Side-chain requirements for a minibinder against a DUF7673 family protein

A site that mixes nonpolar side chains with charged groups and exposed backbone poses a double problem: a binder must cover the nonpolar surface while compensating any polar group that it deprives of water. The site considered here belongs to a DUF7673 family protein from Roseateles sp., and the binder is a helical miniprotein of 63 residues. All structures and binding effects described below are computed, not measured.

Target sequence: MSKKPSAACVLQPHEPMLVQQAEWACRAKDATALAGPAYERLLSLVETGRDSGQLGGVAAFVAATVGLHHFDIYDLRALDVEHSDDVLVCLDAIRWGKCHIADLVPDGFARAYQAAVDWGYAAAV

Starting design: SEEEEMEEHVRKIAKVVKDAQGKNINIEFATRLFKFPMKKKFKVTEEELEKYLKLLLRLLAEN

This is the structural model for those sequences.
């Protein structure tokens, strides 16, 4: 069973469209709140664990979040569950688009750029 | 000169962006990304970044 929505998502105006909009706003807020820690874990992983075969896929994901490389969605099958869970958390926030995911972590754009370069997904400049 | 070196660096950044994104360039990403390699190599002011951002955008619009 999925978790219950937060209490802030239970608004009861008399118009059904307003209730749905409030529910989606709560989902977007909740997803965005989870994504900062998830993105931080993925960045930290590729910054410290260079010799793992699965981390190439994580680094490709990070590079894709800043437009420096593509990410093959089937690489999710090669990731340990905890890392693929973090990618899915990030994707949930990305689809709602409340802000750029790299803005949810300290220096996220610089770190993502550097990870893309370090892993060979973008040319160094 | 330092100005010639900065322009050369902007051209390298434009190449990296074009190689990564092809024909569907995301200007927001490019605009946000370009300042990091510029600041890494040069002590740039915000006025200089604005000047070189205009050059970047012109290069990204070229074939």
């Amino acid at each position: 069973m999925s978790k219950k929505p937060s209490a802030a998502c239970v608004l009861q105006p008399h118009e059904p469209m307003l209730v749905q909009q409030a529910e989606w706003a709560c989902r977007a807020k909740d997803a965005t709140a989870l994504a900062g820690p998830a993105y931080e874990r993925l960045l930290s992983l590729v910054e410290t664990g260079r010799d793992s075969g699965q981390l190439g896929g994580v680094a490709a994901f990070v590079a894709a979040t800043v437009g420096l490389h593509h990410f093959d969605i089937y690489d999710l099958r090669a990731l340990d569950v905890e890392h693929s869970d973090d990618v899915l958390v990030c994707l949930d926030a990305i689809r709602w688009g409340k802000c750029h995911i790299a803005d949810l972590v300290p220096d996220g754009f610089a770190r993502a750029y550097q990870a893309a370069v370090d892993w060979g997904y973008a040319a160094a400049v | 000169s330092e100005e010639e070196e900065m322009e050369e660096h902007v051209r390298k950044i434009a190449k990296v962006v074009k190689d990564a994104q092809g024909k569907n360039i995301n200007i927001e990403f490019a605009t946000r990304l370009f300042k990091f390699p510029m600041k890494k190599k040069f002590k740039v002011t915000e006025e200089e970044l604005e000047k070189y951002l205009k050059l970047l955008l012109r290069l990204l619009a070229e074939n």

The starting design, which meets the target through helices 1 and 2, is the first running best. Each trial mutates the running best, and its mutations are carried forward only if predicted binding improves.

1. K40->R changes a helix 2 lysine that only grazes target Q114. The mutation is expected to lower affinity for the target. The variant cannot be placed reliably, and so faint an original contact does not explain the loss.

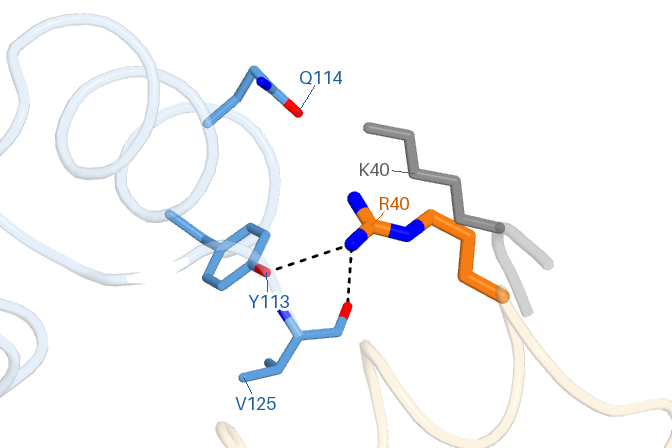
Binder K40->R near target Y113, Q114 and V125, with the old side chain gray, the new one orange and target residues blue. The close-ups each come from a single predicted structure, whose polar contacts are dashed; the text follows the consensus of the predictions, so the two can differ.

2. A20->S alters a helix 1 alanine resting on target L68, while K51->Y in helix 3 and N63->Q at the chain end alter residues with no lasting target contact. This variant is predicted to bind less tightly than the running best. Its bound geometry is uncertain, and the trial does not separate the three effects.

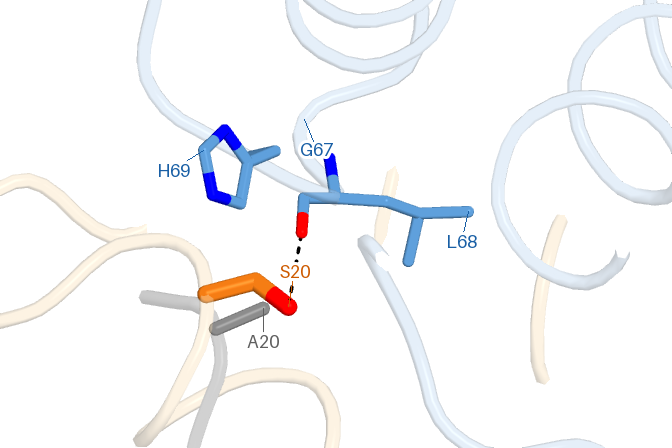
Binder A20->S beside target G67, L68 and H69.

3. F29->S, L33->Y and F36->L remodel helix 2, where F29 contacts target V66, G67 and H100, L33 contacts target V66, L68 and F109, and F36 contacts target F109 and A110. The binder ends up with worse predicted binding. No dependable structure emerges, but disruption of this nonpolar face is a plausible cause.

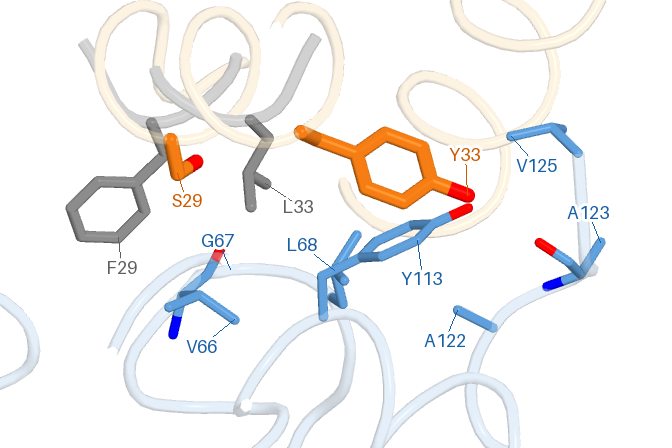
Binder L33->Y and F29->S, overlaid on the earlier pose, near target V66, G67, L68 and Y113.

4. A20->S alone adds a hydroxyl to the side chain that meets target L68. It is expected to lower affinity. Although the new contacts are unresolved, the serine is sufficient for a loss, perhaps because a polar group sits poorly against leucine.

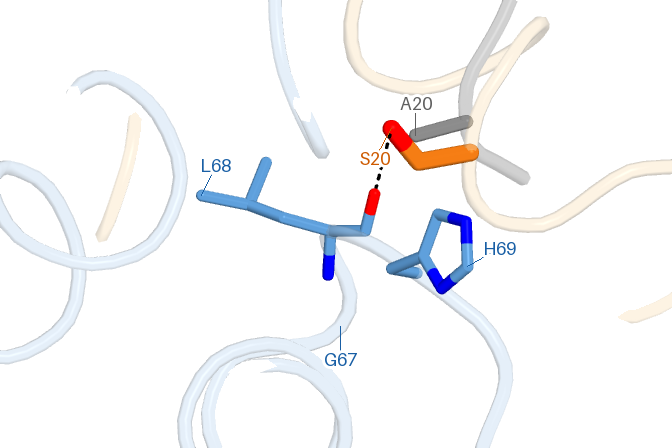
Binder A20->S with target G67, L68 and H69.

5. F36->Y adds a hydroxyl to the ring lying on target F109 and A110. The variant is predicted to bind about as tightly as the running best and is not retained. Tyrosine keeps both contacts, which probably accounts for the tolerance, though binder F29 loses touch with target G67.

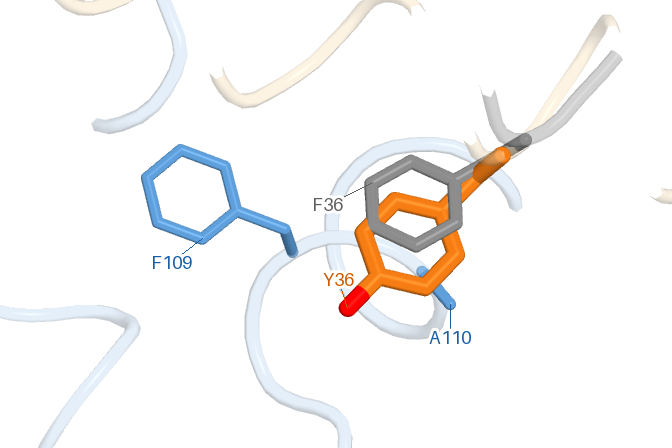
Binder F36->Y with target F109 and A110.

6. L33->M, F36->L and K40->H replace helix 2 residues that respectively touch target V66, L68 and F109, cover target F109 and A110, and brush target Q114. Modelled binding ends up worse. The variant has no reliable placement; altered packing around target F109 may contribute, as may the loss of the lysine.

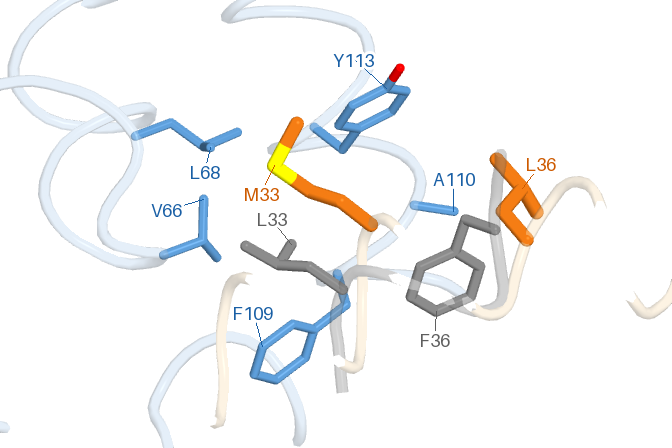
Binder L33->M and F36->L, overlaid on the earlier pose, near target V66, L68, F109 and A110.

7. K12->R changes a helix 1 residue in marginal contact with target V125, while A20->L and L33->F enlarge two residues that both touch target L68. Together they are expected to lower affinity. Crowding near that target leucine is conceivable, but there is no trustworthy structure to confirm it.

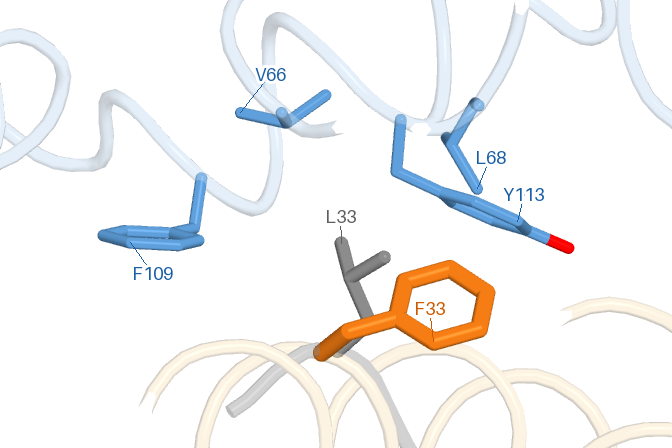
Binder L33->F among target V66, L68, F109 and Y113.

8. R32->Y replaces a helix 2 arginine that forms a salt bridge with target D103 and leans on target F109. The variant is predicted to bind less tightly than the running best. Its contacts are uncertain, but a neutral tyrosine cannot preserve the charge pair, which is the likely cost.

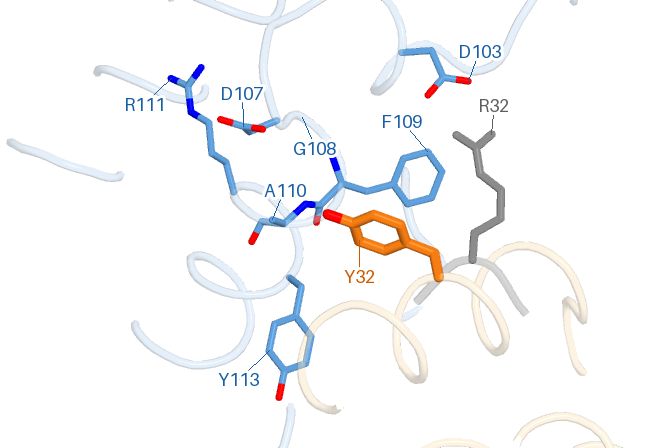
Binder R32->Y, overlaid on the earlier pose, near target D103, F109 and A110.

9. I13->L, R32->M and K40->N alter, respectively, a helix 1 contact with target V125, the salt bridge to target D103 and a glancing contact with target Q114. The binder ends up binding worse in the prediction. No clear arrangement is found, and the missing salt bridge is again a reasonable suspect, though not isolated here.

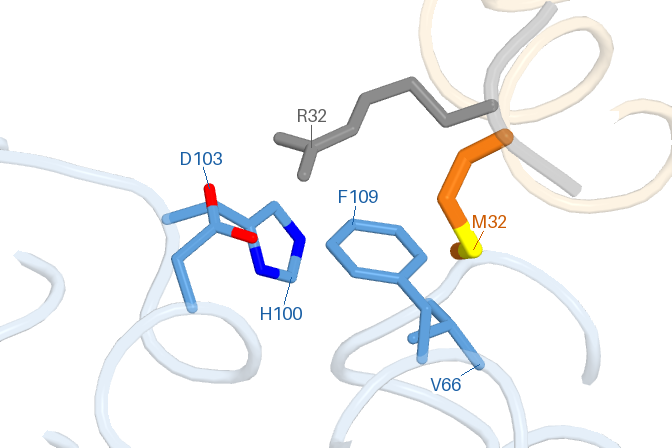
Binder R32->M, overlaid on the earlier pose, near target H100, D103 and F109.

10. F29->Q, R32->K and P37->L all fall in helix 2. The phenylalanine lies against target V66, G67 and H100, the arginine against target D103 and F109, and the proline against target Y113 and V125. The mutations are expected to raise affinity greatly, and all three enter the running best. Binder Q29 still contacts target V66 and G67, and adds hydrogen bonds to target H100 and the backbone of target T65. Binder K32 preserves the arginine's interactions and also reaches target H100, while binder L37 keeps the proline's partners. Elsewhere, binder K40 gains target Y113 and binder L33 loses target V66. Glutamine may satisfy polar groups that phenylalanine merely covered, and removing proline may steady the helix, but the credit cannot be divided.

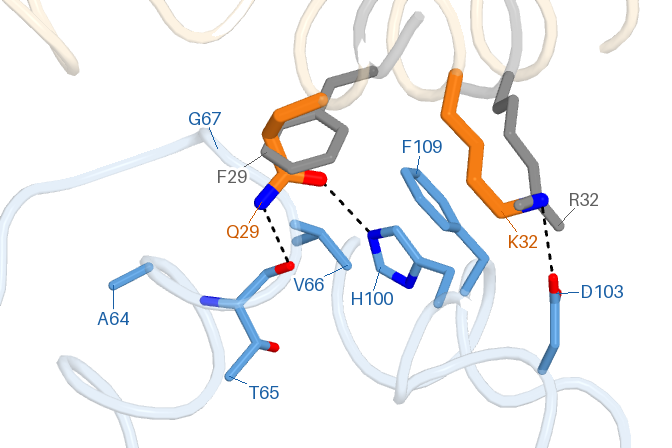
Binder F29->Q and R32->K with target T65, V66, G67, H100, D103 and F109.

11. L33->W puts an indole where leucine contacts target L68 and F109. The variant is predicted to bind far less tightly than the running best. The binder shifts, with W33 meeting target A110, Y113, V117 and V125 and hydrogen bonding to target Q114. Helix 1 gains some contacts, but binder H9 loses target V125, and binder Q29 loses target G67 and its bond to the target T65 backbone. The ring seems too large for the leucine's place, and its new contacts apparently do not repay the displacement.

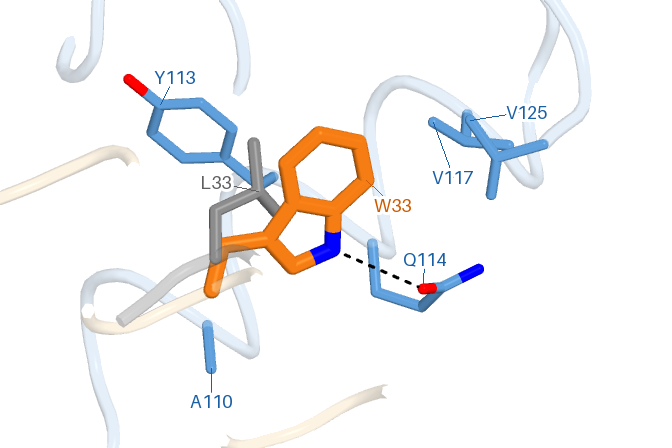
Binder L33->W, with the old binder overlaid on the new pose, near target A110, Y113, Q114, V117 and V125.

12. A20->T, Q29->G and F36->H change an alanine now touching target L68 and H69, the glutamine bonded to target T65 and H100, and a ring now spanning target F109, A110 and Y113. Predicted binding ends up far worse. The complex is poorly defined; glycine cannot supply the glutamine's side-chain hydrogen bonds, although either other mutation may also matter.

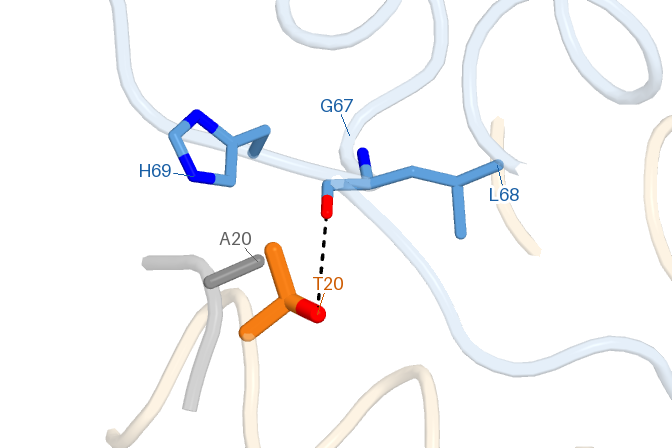
Binder A20->T beside target G67, L68 and H69.

13. H9->L, I13->R and A20->G modify helix 1, where H9 rests on target V125, I13 just reaches it, and A20 meets target L68 and H69. The set is expected to lower affinity sharply. Without a reliable structure, lost packing and a helix loosened by glycine remain only possible explanations.

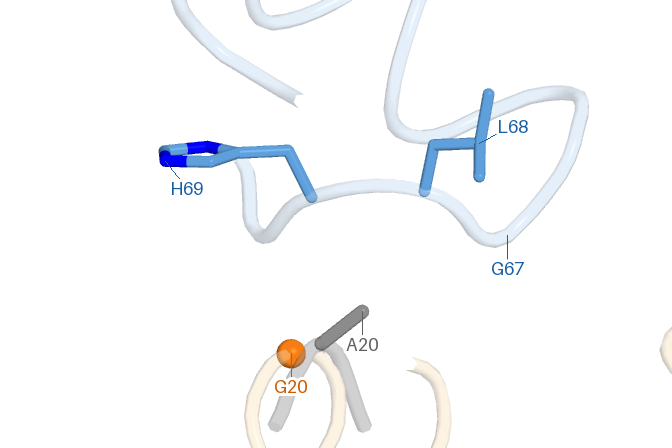
Binder A20->G, overlaid on the earlier pose, near target G67, L68 and H69.

14. F36->Y recurs, this time on a ring that contacts target Y113 as well as F109 and A110. The variant is predicted to bind far less tightly than the running best. The tyrosine instead touches and hydrogen bonds to target Q114, while binder Q29 loses target V66, G67 and its bond to target H100. The hydroxyl may favor a competing arrangement here. Comparison with trial 5 suggests that tolerance of a mutation depends on the surrounding sequence.

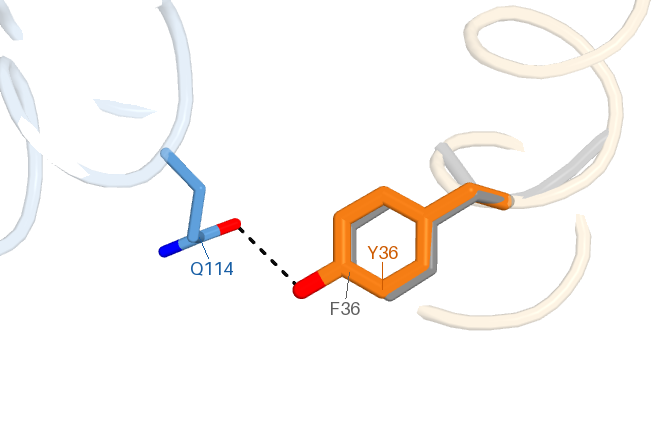
Binder F36->Y, with the old binder overlaid on the new pose, near target Q114.

15. L37->A shortens the helix 2 side chain that meets target Y113 and V125. The binder ends up with far better predicted binding, and the mutation joins the running best. Alanine retains only target V125, but binder K12 and I13 now also settle against that valine, and K12 hydrogen bonds to the backbone of target A124. The smaller residue plausibly lets the end of the target chain lie closer to helix 1.

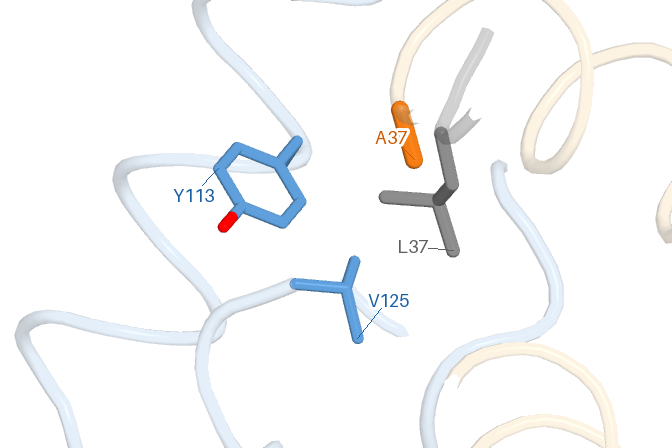
Binder L37->A with target Y113 and V125.

16. H9->M, K32->D and L33->M replace the histidine on target V125, the lysine paired with target D103, and the leucine now touching target L68, F109 and Y113. They are expected to lower affinity greatly. The new geometry is undetermined, but repulsion between binder D32 and target D103 is a likely contributor.

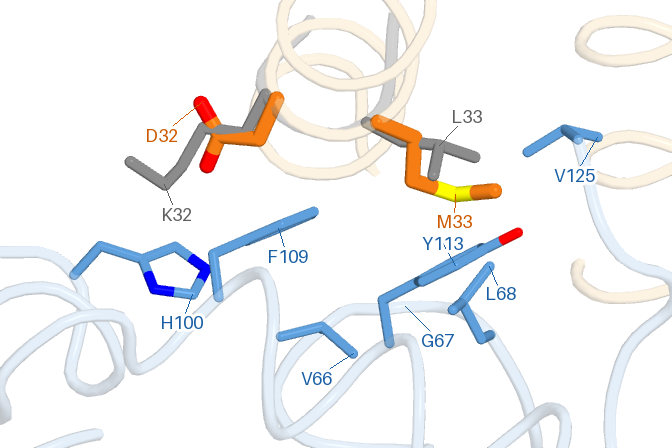
Binder L33->M and K32->D, overlaid on the earlier pose, near target L68, H100, F109 and Y113.

17. F36->A removes the ring covering target F109, A110 and Y113. The variant is predicted to bind less tightly than the running best. Alanine still reaches the first two but not target Y113. Binder Q29, K32 and L33 gain contacts, whereas binder K12 loses its bond to target A124, and binder I13 and V16 part from target V125. The ring may therefore help to seat both helices.

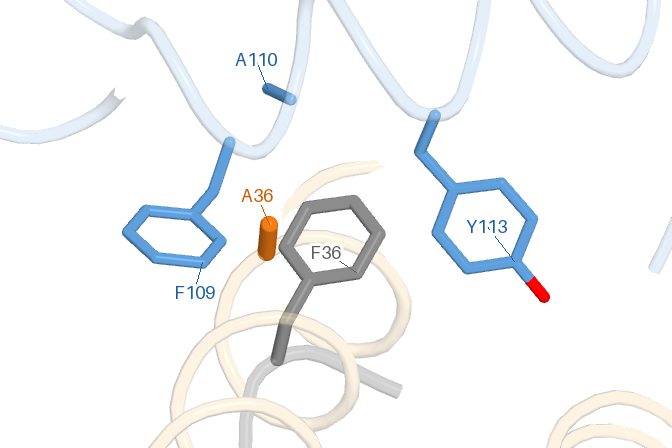
Binder F36->A with target F109, A110 and Y113.

18. L33->Y introduces an aromatic ring where leucine touches target L68, F109 and Y113. Computed binding ends up far worse. Tyrosine keeps those partners and adds target V125, but binder K12 and I13 lose that valine, and the bond to target A124 disappears. As with tryptophan, extra bulk appears to gain local contacts at the expense of others.

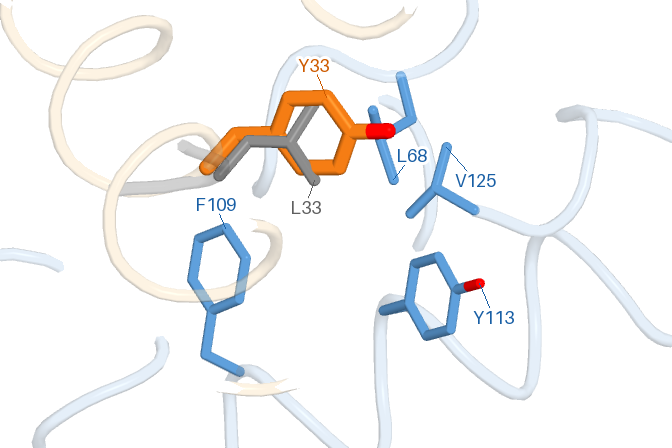
Binder L33->Y among target L68, F109, Y113 and V125.

19. K12->Q alters the lysine holding target A124 and V125, while L33->S and F36->E replace two residues that share target F109 and Y113. The combination is expected to lower affinity steeply. No credible placement results; polar side chains probably suit this aromatic patch poorly, though the individual effects are unknown.

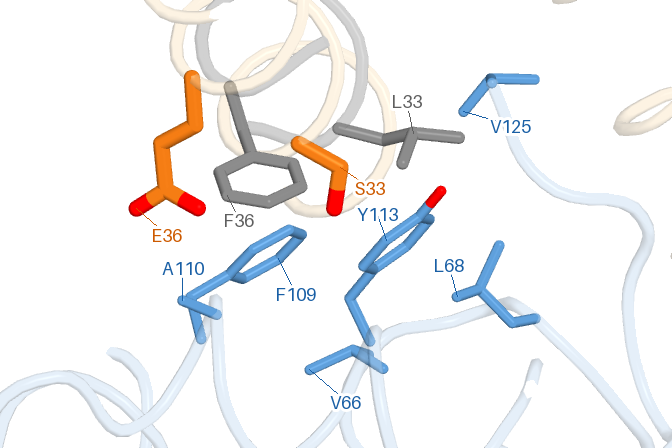
Binder L33->S and F36->E, overlaid on the earlier pose, near target L68, F109, A110 and Y113.

The best design overall is that of trial 15. It differs from the start by F29->Q, R32->K and P37->A, is predicted to bind far better, and has a confidently modelled interface.

Final design: SEEEEMEEHVRKIAKVVKDAQGKNINIEQATKLFKFAMKKKFKVTEEELEKYLKLLLRLLAEN

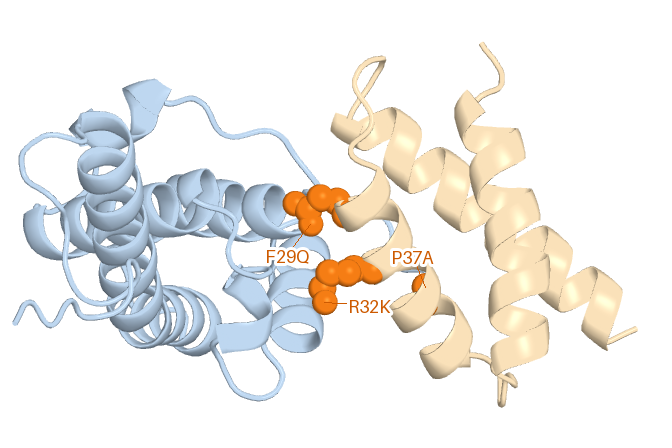
The final complex, with the target pale blue, the binder pale orange and the side chains that differ from the start as orange spheres.

The predictions favor a nonpolar center on binder helix 2, with leucine at position 33 against target L68, F109 and Y113, and phenylalanine at 36 over target F109, A110 and Y113. Beside it, they favor a positive residue at 32 to pair with target D103, and glutamine at 29 to hydrogen bond with target H100 and the T65 backbone, although neither the glutamine nor the lysine was introduced alone. Alanine at binder position 37 appears to let binder H9, K12, I13 and V16 gather around target V125. Binder A20 and Q21 hold the target loop at L68 and G67, and binder K40 engages target Y113 and the V125 backbone.

On the binder, the predictions argue against large aromatics at 33, a bulky residue at 37, loss of the positive charge at 32, serine at 20 and arginine at 40. At 36, removing the ring is unfavorable, and tyrosine is neutral at best. Throughout, they favor side chains that fit their own site without displacing the rest of the interface.